Substitutions in a nanobody against a thiol peroxidase

The target is a thiol peroxidase, or possibly one domain of it, from a candidate division KSB1 bacterium. The site is mostly loops, with short stretches of strand and helix. The binder is a 113-residue nanobody. All structures, and every gain, loss or tie described here, are computational estimates, not measurements.

Target: MAVARAAAVTLGGNPLTLVGPVIKVGDKAPGFTVMGNDWKTVRFDNFGGKPTLISSILSVNTGICDAEIKRFNEEAGKLGDRAQFFTISADLPCSQSIWCGNTGVKNVKTYADHKETSFGLAYGTLVKELRILSRAIFVIDKNGEVSYVEYVPEIGQHPDYDKALAAIQKAAA

Starting nanobody: QVQLQESGGGLVQAGGSLRLSCAASGNTSGLFLLGWYRQAPGKEREFVAAIIREGNTAYADSVKGRFTISRDNAKNTVYLQMNSLKPEDTAVYYCASLDDNYWGQGTQVTVSS

Here is the predicted structure of the unmutated complex.
Amino acid sequence: MAVARAAAVTLGGNPLTLVGPVIKVGDKAPGFTVMGNDWKTVRFDNFGGKPTLISSILSVNTGICDAEIKRFNEEAGKLGDRAQFFTISADLPCSQSIWCGNTGVKNVKTYADHKETSFGLAYGTLVKELRILSRAIFVIDKNGEVSYVEYVPEIGQHPDYDKALAAIQKAAA
Amino acid sequence: QVQLQESGGGLVQAGGSLRLSCAASGNTSGLFLLGWYRQAPGKEREFVAAIIREGNTAYADSVKGRFTISRDNAKNTVYLQMNSLKPEDTAVYYCASLDDNYWGQGTQVTVSS
């Protein structure tokens, strides 16, 4: 049974509940099952020795995505095969596919956690009351260990993109 | 920028109903997570209800079963249907776009005994 963490995030100052553990630096990155834009199920038990940045977001349909897409997609392009960048939300795959097509994003992969919220439960980002993912960033190094974590405490706030990018750059070095 | 304009407030007797509306204008491309908050005199602003674009909702315990949040995405409008109103529901009601942190100016609801 996944742990409910009352008042672990706020919405306009209102406390909401996150479900799942608090991931910490040094933890082995948990596995999860998500769906790609092609509606095929994908299981991640490890990341193939490739440093990975995972961005947990509310939805691709939020206004905060503009800053994130610009920063992460540019860096993913620069790092090439040395790193991979995932954006995960509880949006349906069709919504994520439309977003990718409209924005032309090619270097960041989007995955849908809509069906079983496997990622949200494993990484502690599922917002119980709304069944969406809270904002968080995780960096996983080549050994499959978490090297950076940020849980954003207020749903309306941006993550620290500078620290996230520095973390993936370091992991990919 | 998004502007949010509430309407539909007023004076109503206990047990009555009101429907609040909030129209969004300006750059409405976001508007994923909308909600209602309220502030009674001398009290802090408190959560009432929220709704995401896909229709999932959350409610404060004090309003569950009496209030219903809904949205019309084509009109960029969120609604709060308030039934079985009580004097303790008296407050200024604020509409908010919560993923972007935009707030309306509020509409007064007064419930008389």
């Amino acid at each position: 049974m996944a742990v409910a963490r009352a008042a672990a995030v706020t919405l306009g100052g209102n406390p909401l509940t996150l479900v799942g553990p608090v991931i910490k630096v040094g933890d082995k990155a948990p596995g999860f099952t998500v769906m790609g834009n092609d509606w095929k199920t994908v299981r991640f038990d490890n990341f193939g020795g490739k440093p990975t940045l995972i961005s947990s977001i509310l939805s691709v349909n939020t206004g905060i995505c503009d800053a994130e897409i610009k920063r992460f997609n540019e860096e993913a392009g620069k790092l090439g095969d040395r790193a991979q960048f995932f954006t995960i939300s509880a949006d349906l795959p069709c919504s994520q596919s439309i977003w990718c097509g409209n924005t032309g994003v090619k270097n960041v992969k989007t995955y849908a956690d809509h069906k079983e919220t496997s990622f949200g439960l494993a990484y502690g980002t599922l917002v119980k009351e709304l069944r969406i993912l809270s904002r968080a960033i995780f960096v996983i190094d080549k050994n499959g260990e978490v090297s950076y974590v940020e849980y954003v405490p207020e749903i309306g706030q941006h993550p620290d993109y500078d620290k996230a990018l520095a973390a993936i750059q370091k992991a990919a070095a | 920028q998004v502007q949010l304009q509430e309407s539909g407030g007023g004076l109503v007797q206990a047990g009555g109903s009101l429907r609040l509306s909030c129209a969004a204008s300006g750059n409405t491309s976001g508007l994923f997570l909308l909600g209602w908050y309220r502030q009674a005199p001398g009290k802090e602003r408190e959560f009432v209800a929220a709704i995401i674009r896909e229709g999932n909702t959350a409610y404060a315990d004090s309003v569950k079963g009496r209030f219903t949040i809904s949205r019309d995405n084509a009109k960029n409008t969120v609604y709060l249907q308030m039934n079985s109103l009580k004097p303790e529901d008296t407050a200024v009601y604020y509409c908010a776009s919560l993923d972007d942190n935009y707030w309306g100016q509020g509409t007064q609801v007064t419930v008389s005994s």

Residues are numbered sequentially along each chain, not by an antibody scheme. The site includes the target's hydrophobic L11, L58, L130 and I132, alongside polar S59, N61 and T62 and charged R135. Substitutions are always in the binder, and each design is made from the running best, initially the starting nanobody.

I52Y+E54I alters CDR2, where I52 packs on target L130 and I132 and E54 lies near the like charge of target D91. Once these substitutions are made, the predicted interaction is badly undermined. No reliable pose emerges. Tyrosine may be too bulky here, outweighing any relief of repulsion, but the two effects cannot be separated.

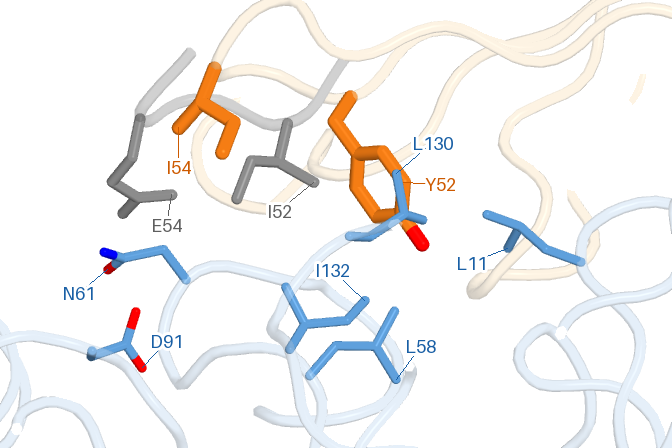
I52Y+E54I near target L130, I132 and D91, with old side chains gray, new ones orange and target residues blue. Throughout, dashed lines are the polar contacts of just the one model drawn; the text counts only contacts that most of the models share.

R53K+N56D also falls in CDR2. R53 grazes target N61, and N56 rests on target L130. The pair reduces predicted affinity. The binder has no dependable placement, perhaps because aspartate brings a charge against leucine.

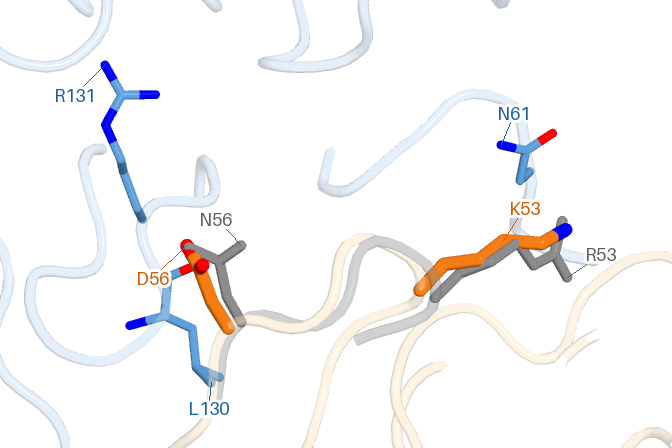
R53K+N56D with target N61, L130 and R131.

Next is F32L+L33V+A58Y. In CDR1, F32 covers target L58, S59, T62 and I132, and L33 meets target L11; A58 in CDR2 touches target L130. Modelled binding worsens sharply, with no trustworthy pose. Two shortened side chains could leave gaps, while tyrosine could crowd L130.

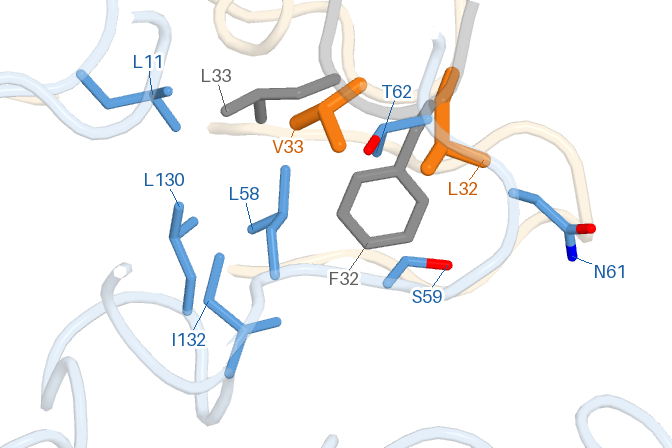
F32L+L33V with target L11, L58, S59, T62 and I132.

F32I+A50G+L98F changes F32 together with two neighbours of target L11: A50 in CDR2, which brushes it, and L98 in CDR3, which packs on it. This binder is predicted to engage the target less tightly than the running best. I32 only skims target S59 and N61, G50 makes no lasting contact, and F98 stays on L11. Framework Y37 loses its hydrogen bond to the L11 backbone, although framework F47 gains L11 and binder D100 bonds to the target G63 backbone. The lost packing at position 32 is a plausible cause.

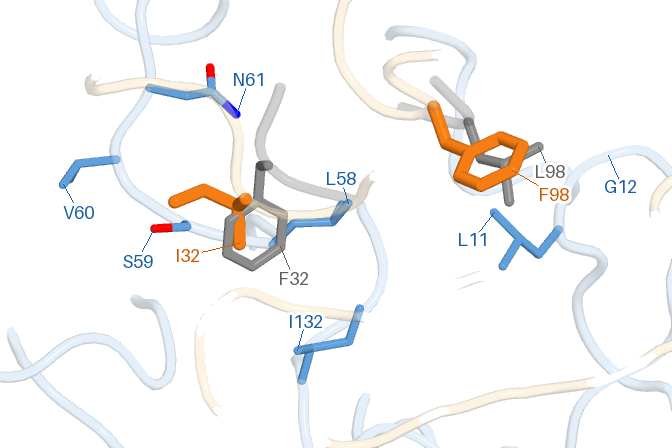
F32I+L98F with target L11, L58, S59, N61 and I132.

T57A+L98R replaces a CDR2 threonine lying lightly against target E129 and L130, and the leucine on target L11. With these substitutions, the computed interaction is strengthened. A57 keeps the same light contacts, and R98 only grazes target L11 and G12. Binder F47 gains L11, and D99 in CDR3 gains a hydrogen bond to target T62 and packing on I64, while Y37 loses its L11 bond and G12 packing. The benefit may come from this resettling of the interface. Both substitutions are carried forward.

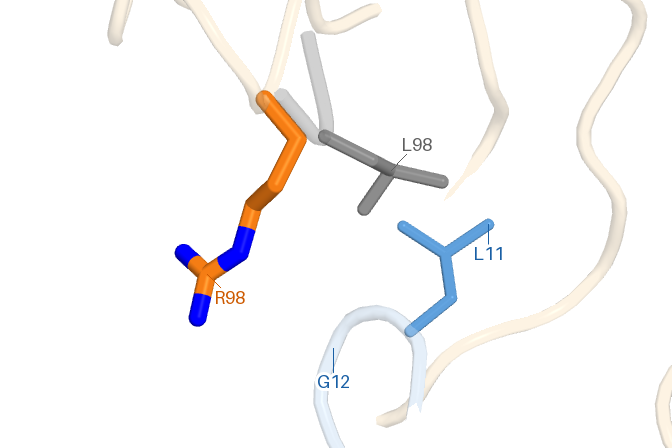
L98R with target L11 and G12.

L33T+R53I changes the leucine on target L11 and the arginine at the edge of target N61. The combination greatly reduces predicted affinity, and no convincing pose is found. A small polar threonine probably covers L11 poorly, though R53I may contribute.

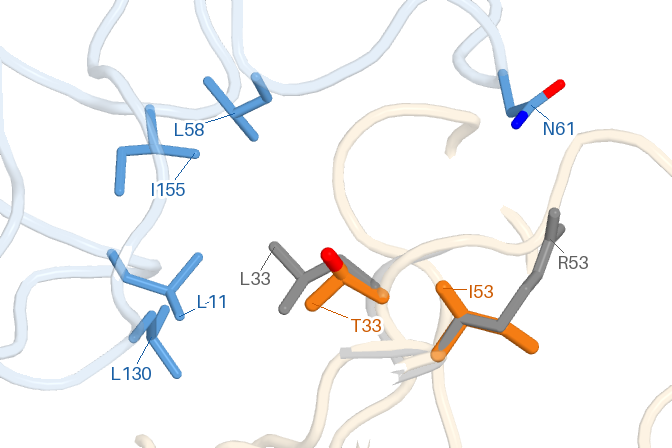
L33T+R53I, laid onto the earlier design's pose, with target L11 and N61.

G30D+L31F+Y59F involves only faint contacts: G30 with target N61 and T62, L31 with N61, and Y59 with target N14. Modelled binding holds at about the same level. D30 brushes N61 and G63, F31 has no steady partner, F59 stays by N14, and binder Y37 regains G12. These positions appear peripheral, and the running best stands.

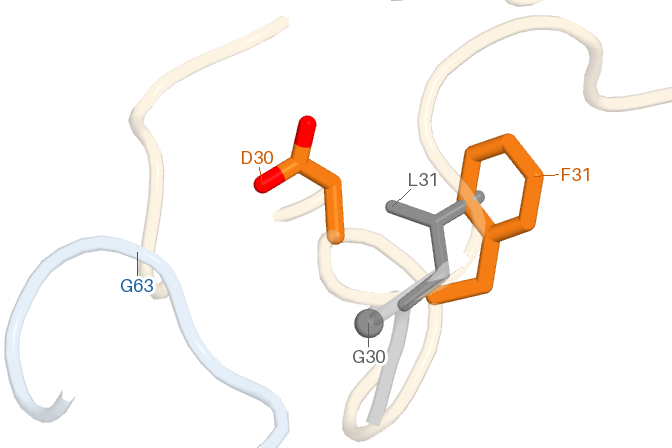
G30D+L31F, with the old binder laid onto the new pose, beside target G63.

F32W+R98S+D99K enlarges the ring on the target's L58 patch, shortens the arginine near target L11, and reverses a charge. In the running best, D99 hydrogen-bonds to target T62, packs on T62 and I64, and forms a salt bridge with target R135. The resulting binder is expected to engage far less tightly. W32 keeps L58, S59 and I132 but loses T62, S98 has no stable contact, and K99 merely brushes T62. Binder D100 also loses its bond to G63. Replacing the salt bridge with a like charge is a likely cost.

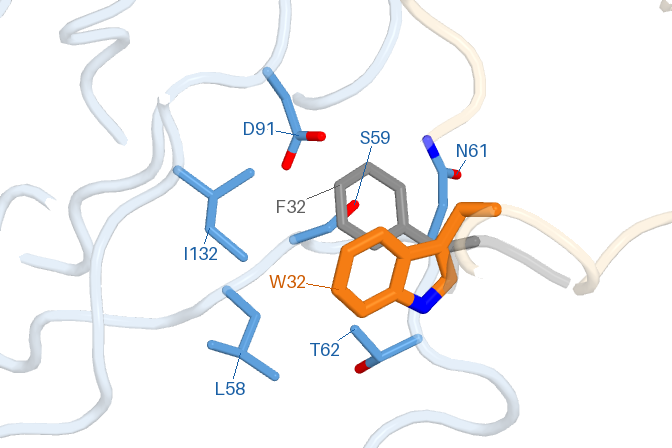
F32W with target L58, S59, T62 and I132.

N56T+Y59R+D99N alters the binder's contacts with target L130, N14 and the T62/R135 pair, respectively. After these changes, the predicted interaction is severely weakened, with no credible pose. Asparagine keeps aspartate's shape without its charge, which may matter beside R135, but D99N is not tested alone.

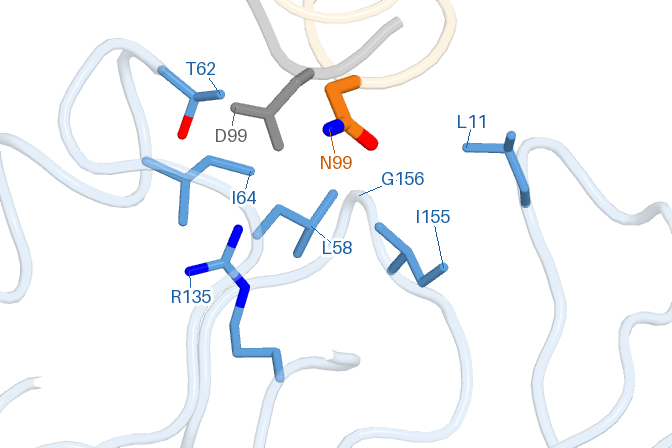
D99N with target T62, I64 and R135.

A58Y+D100N replaces the alanine against target L130 and the CDR3 aspartate bonded to the target G63 backbone. The pair markedly lowers predicted affinity, leaving the pose uncertain. Both designs containing A58Y fare badly, suggesting little room for a ring there.

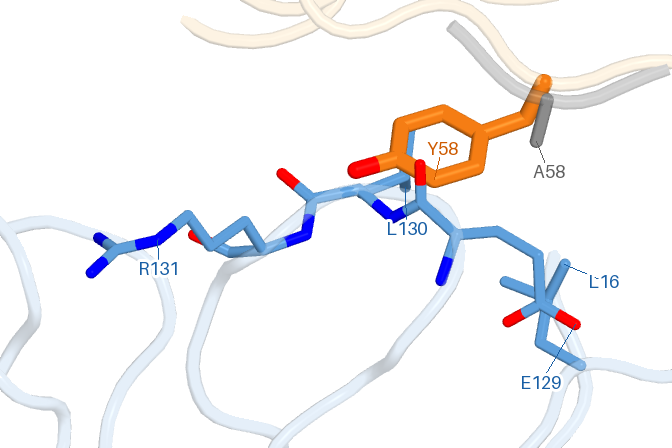
A58Y, laid onto the earlier design's pose, with target E129, L130 and R131.

In I52T+E54A+R98F, the old I52 packs on target L130 and I132, E54 has no steady contact, and R98 skims target L11 and G12. Modelled binding improves. T52 keeps only L130, A54 remains free, F98 packs on L11, and binder Y37 returns to G12. A ring against leucine is chemically attractive, but F98 also appeared in the weaker F32I design, so the gain belongs to the combination. This becomes the running best.

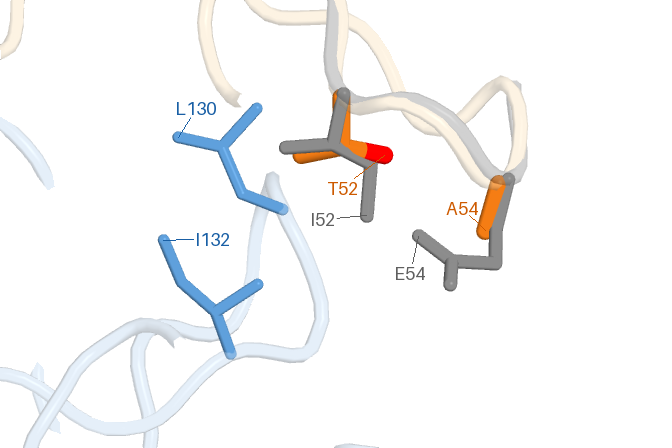
I52T+E54A with target L130 and I132.

F32Q+N56M+F98L changes three contacts. F32 now lies on target L58, S59 and I132, N56 packs on target L130 and hydrogen-bonds to its backbone, and F98 covers target L11. This binder is predicted to engage much less tightly than the running best. Q32 retains only S59, M56 packs on L130 without the bond, and L98 stays on L11. Losing both hydrophobic cover and a backbone bond probably accounts for the drop.

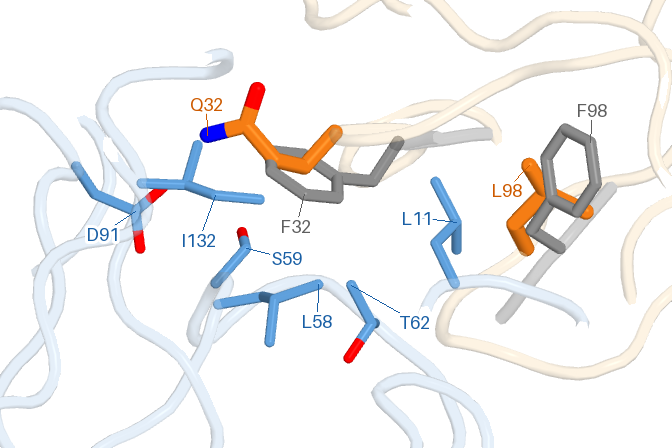
F32Q+F98L with target L11, L58, S59 and I132.

N56F+A58G changes two residues resting on target L130. Once it is made, the computed interaction is heavily undermined, and no clear pose remains. Phenylalanine cannot supply the side-chain hydrogen bond of N56, and glycine removes a packing methyl group; either could matter.

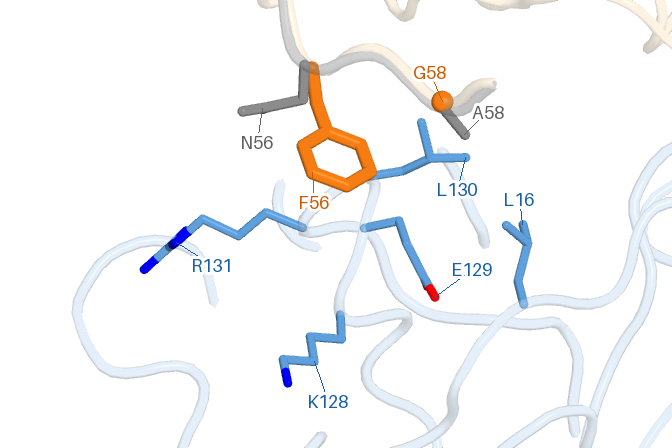
N56F+A58G, laid onto the earlier design's pose, with target E129, L130 and R131.

L33W+F98L alters two residues on target L11, with L33 now also reaching target L130. The substitutions strongly reduce predicted affinity and yield no reliable pose. Given the earlier valine and threonine designs, position 33 may need something close to leucine's size and shape.

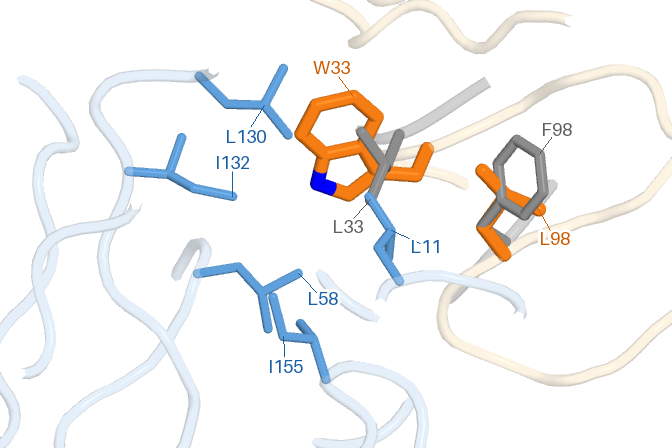
L33W+F98L with target L11, L58 and L130.

N56S+Y59R+D99S replaces the asparagine bonded to target L130, the tyrosine near target N14, and the aspartate paired with target T62 and R135. Modelled binding worsens. S56 packs on L130 without the bond, and R59 still brushes N14. S99 packs on T62 and makes a backbone hydrogen bond with R135, but the T62 bond and salt bridge are gone. The new contacts, including binder F98 on target G12, seem insufficient compensation.

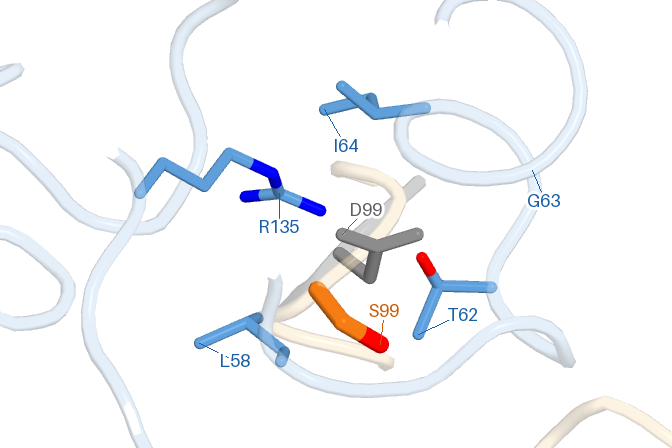
D99S with target T62, I64 and R135.

S29G+G30Q changes CDR1 residues that both graze target N61, with G30 also near T62. The binder is predicted to engage about as tightly as the running best. G29 and Q30 still brush N61, and Q30 just reaches target D66. This edge seems tolerant, and neither substitution is kept.

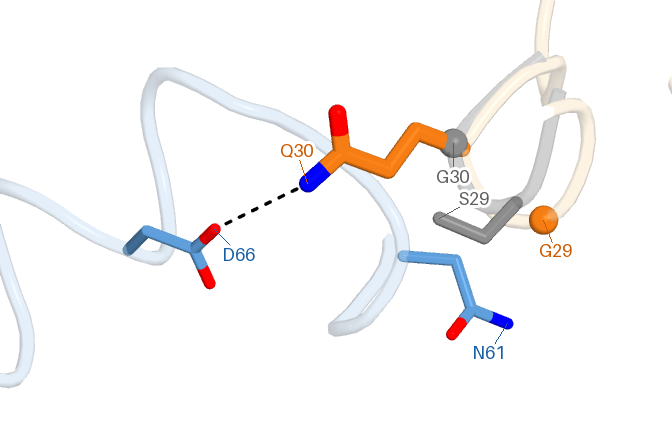
S29G+G30Q with target N61 and D66.

The best design overall carries I52T+E54A+T57A+L98F. It is predicted to bind far better than the starting nanobody, with moderate confidence in the modelled interface.

Final nanobody: QVQLQESGGGLVQAGGSLRLSCAASGNTSGLFLLGWYRQAPGKEREFVAAITRAGNAAYADSVKGRFTISRDNAKNTVYLQMNSLKPEDTAVYYCASFDDNYWGQGTQVTVSS

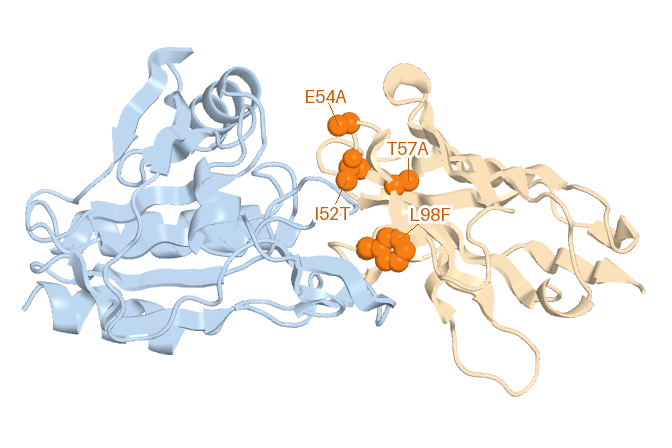
The final complex, with the target pale blue, the binder pale orange and side chains differing from the start as orange spheres.

Because every design combines substitutions, the preferences at single positions are inferences. The predictions favor hydrophobic cover of the target's leucines: binder F32 on L58 and I132, L33 between L11 and L130, and F47 and F98 on L11, with Y37 against neighbouring G12. Position 98 allows some variety, since arginine also appears in an improved design. Around target L130, they favor compact side chains such as T52 and A58, plus N56 to bond with the backbone. At position 99 they favor aspartate, which pairs with both target T62 and R135.

Binder positions 29 to 31 appear forgiving, and 59 accepts phenylalanine. The changes to avoid, on these predictions, are replacing F32, L33 or N56, placing a bulky ring at 52 or 58, and removing or reversing the negative charge at 99.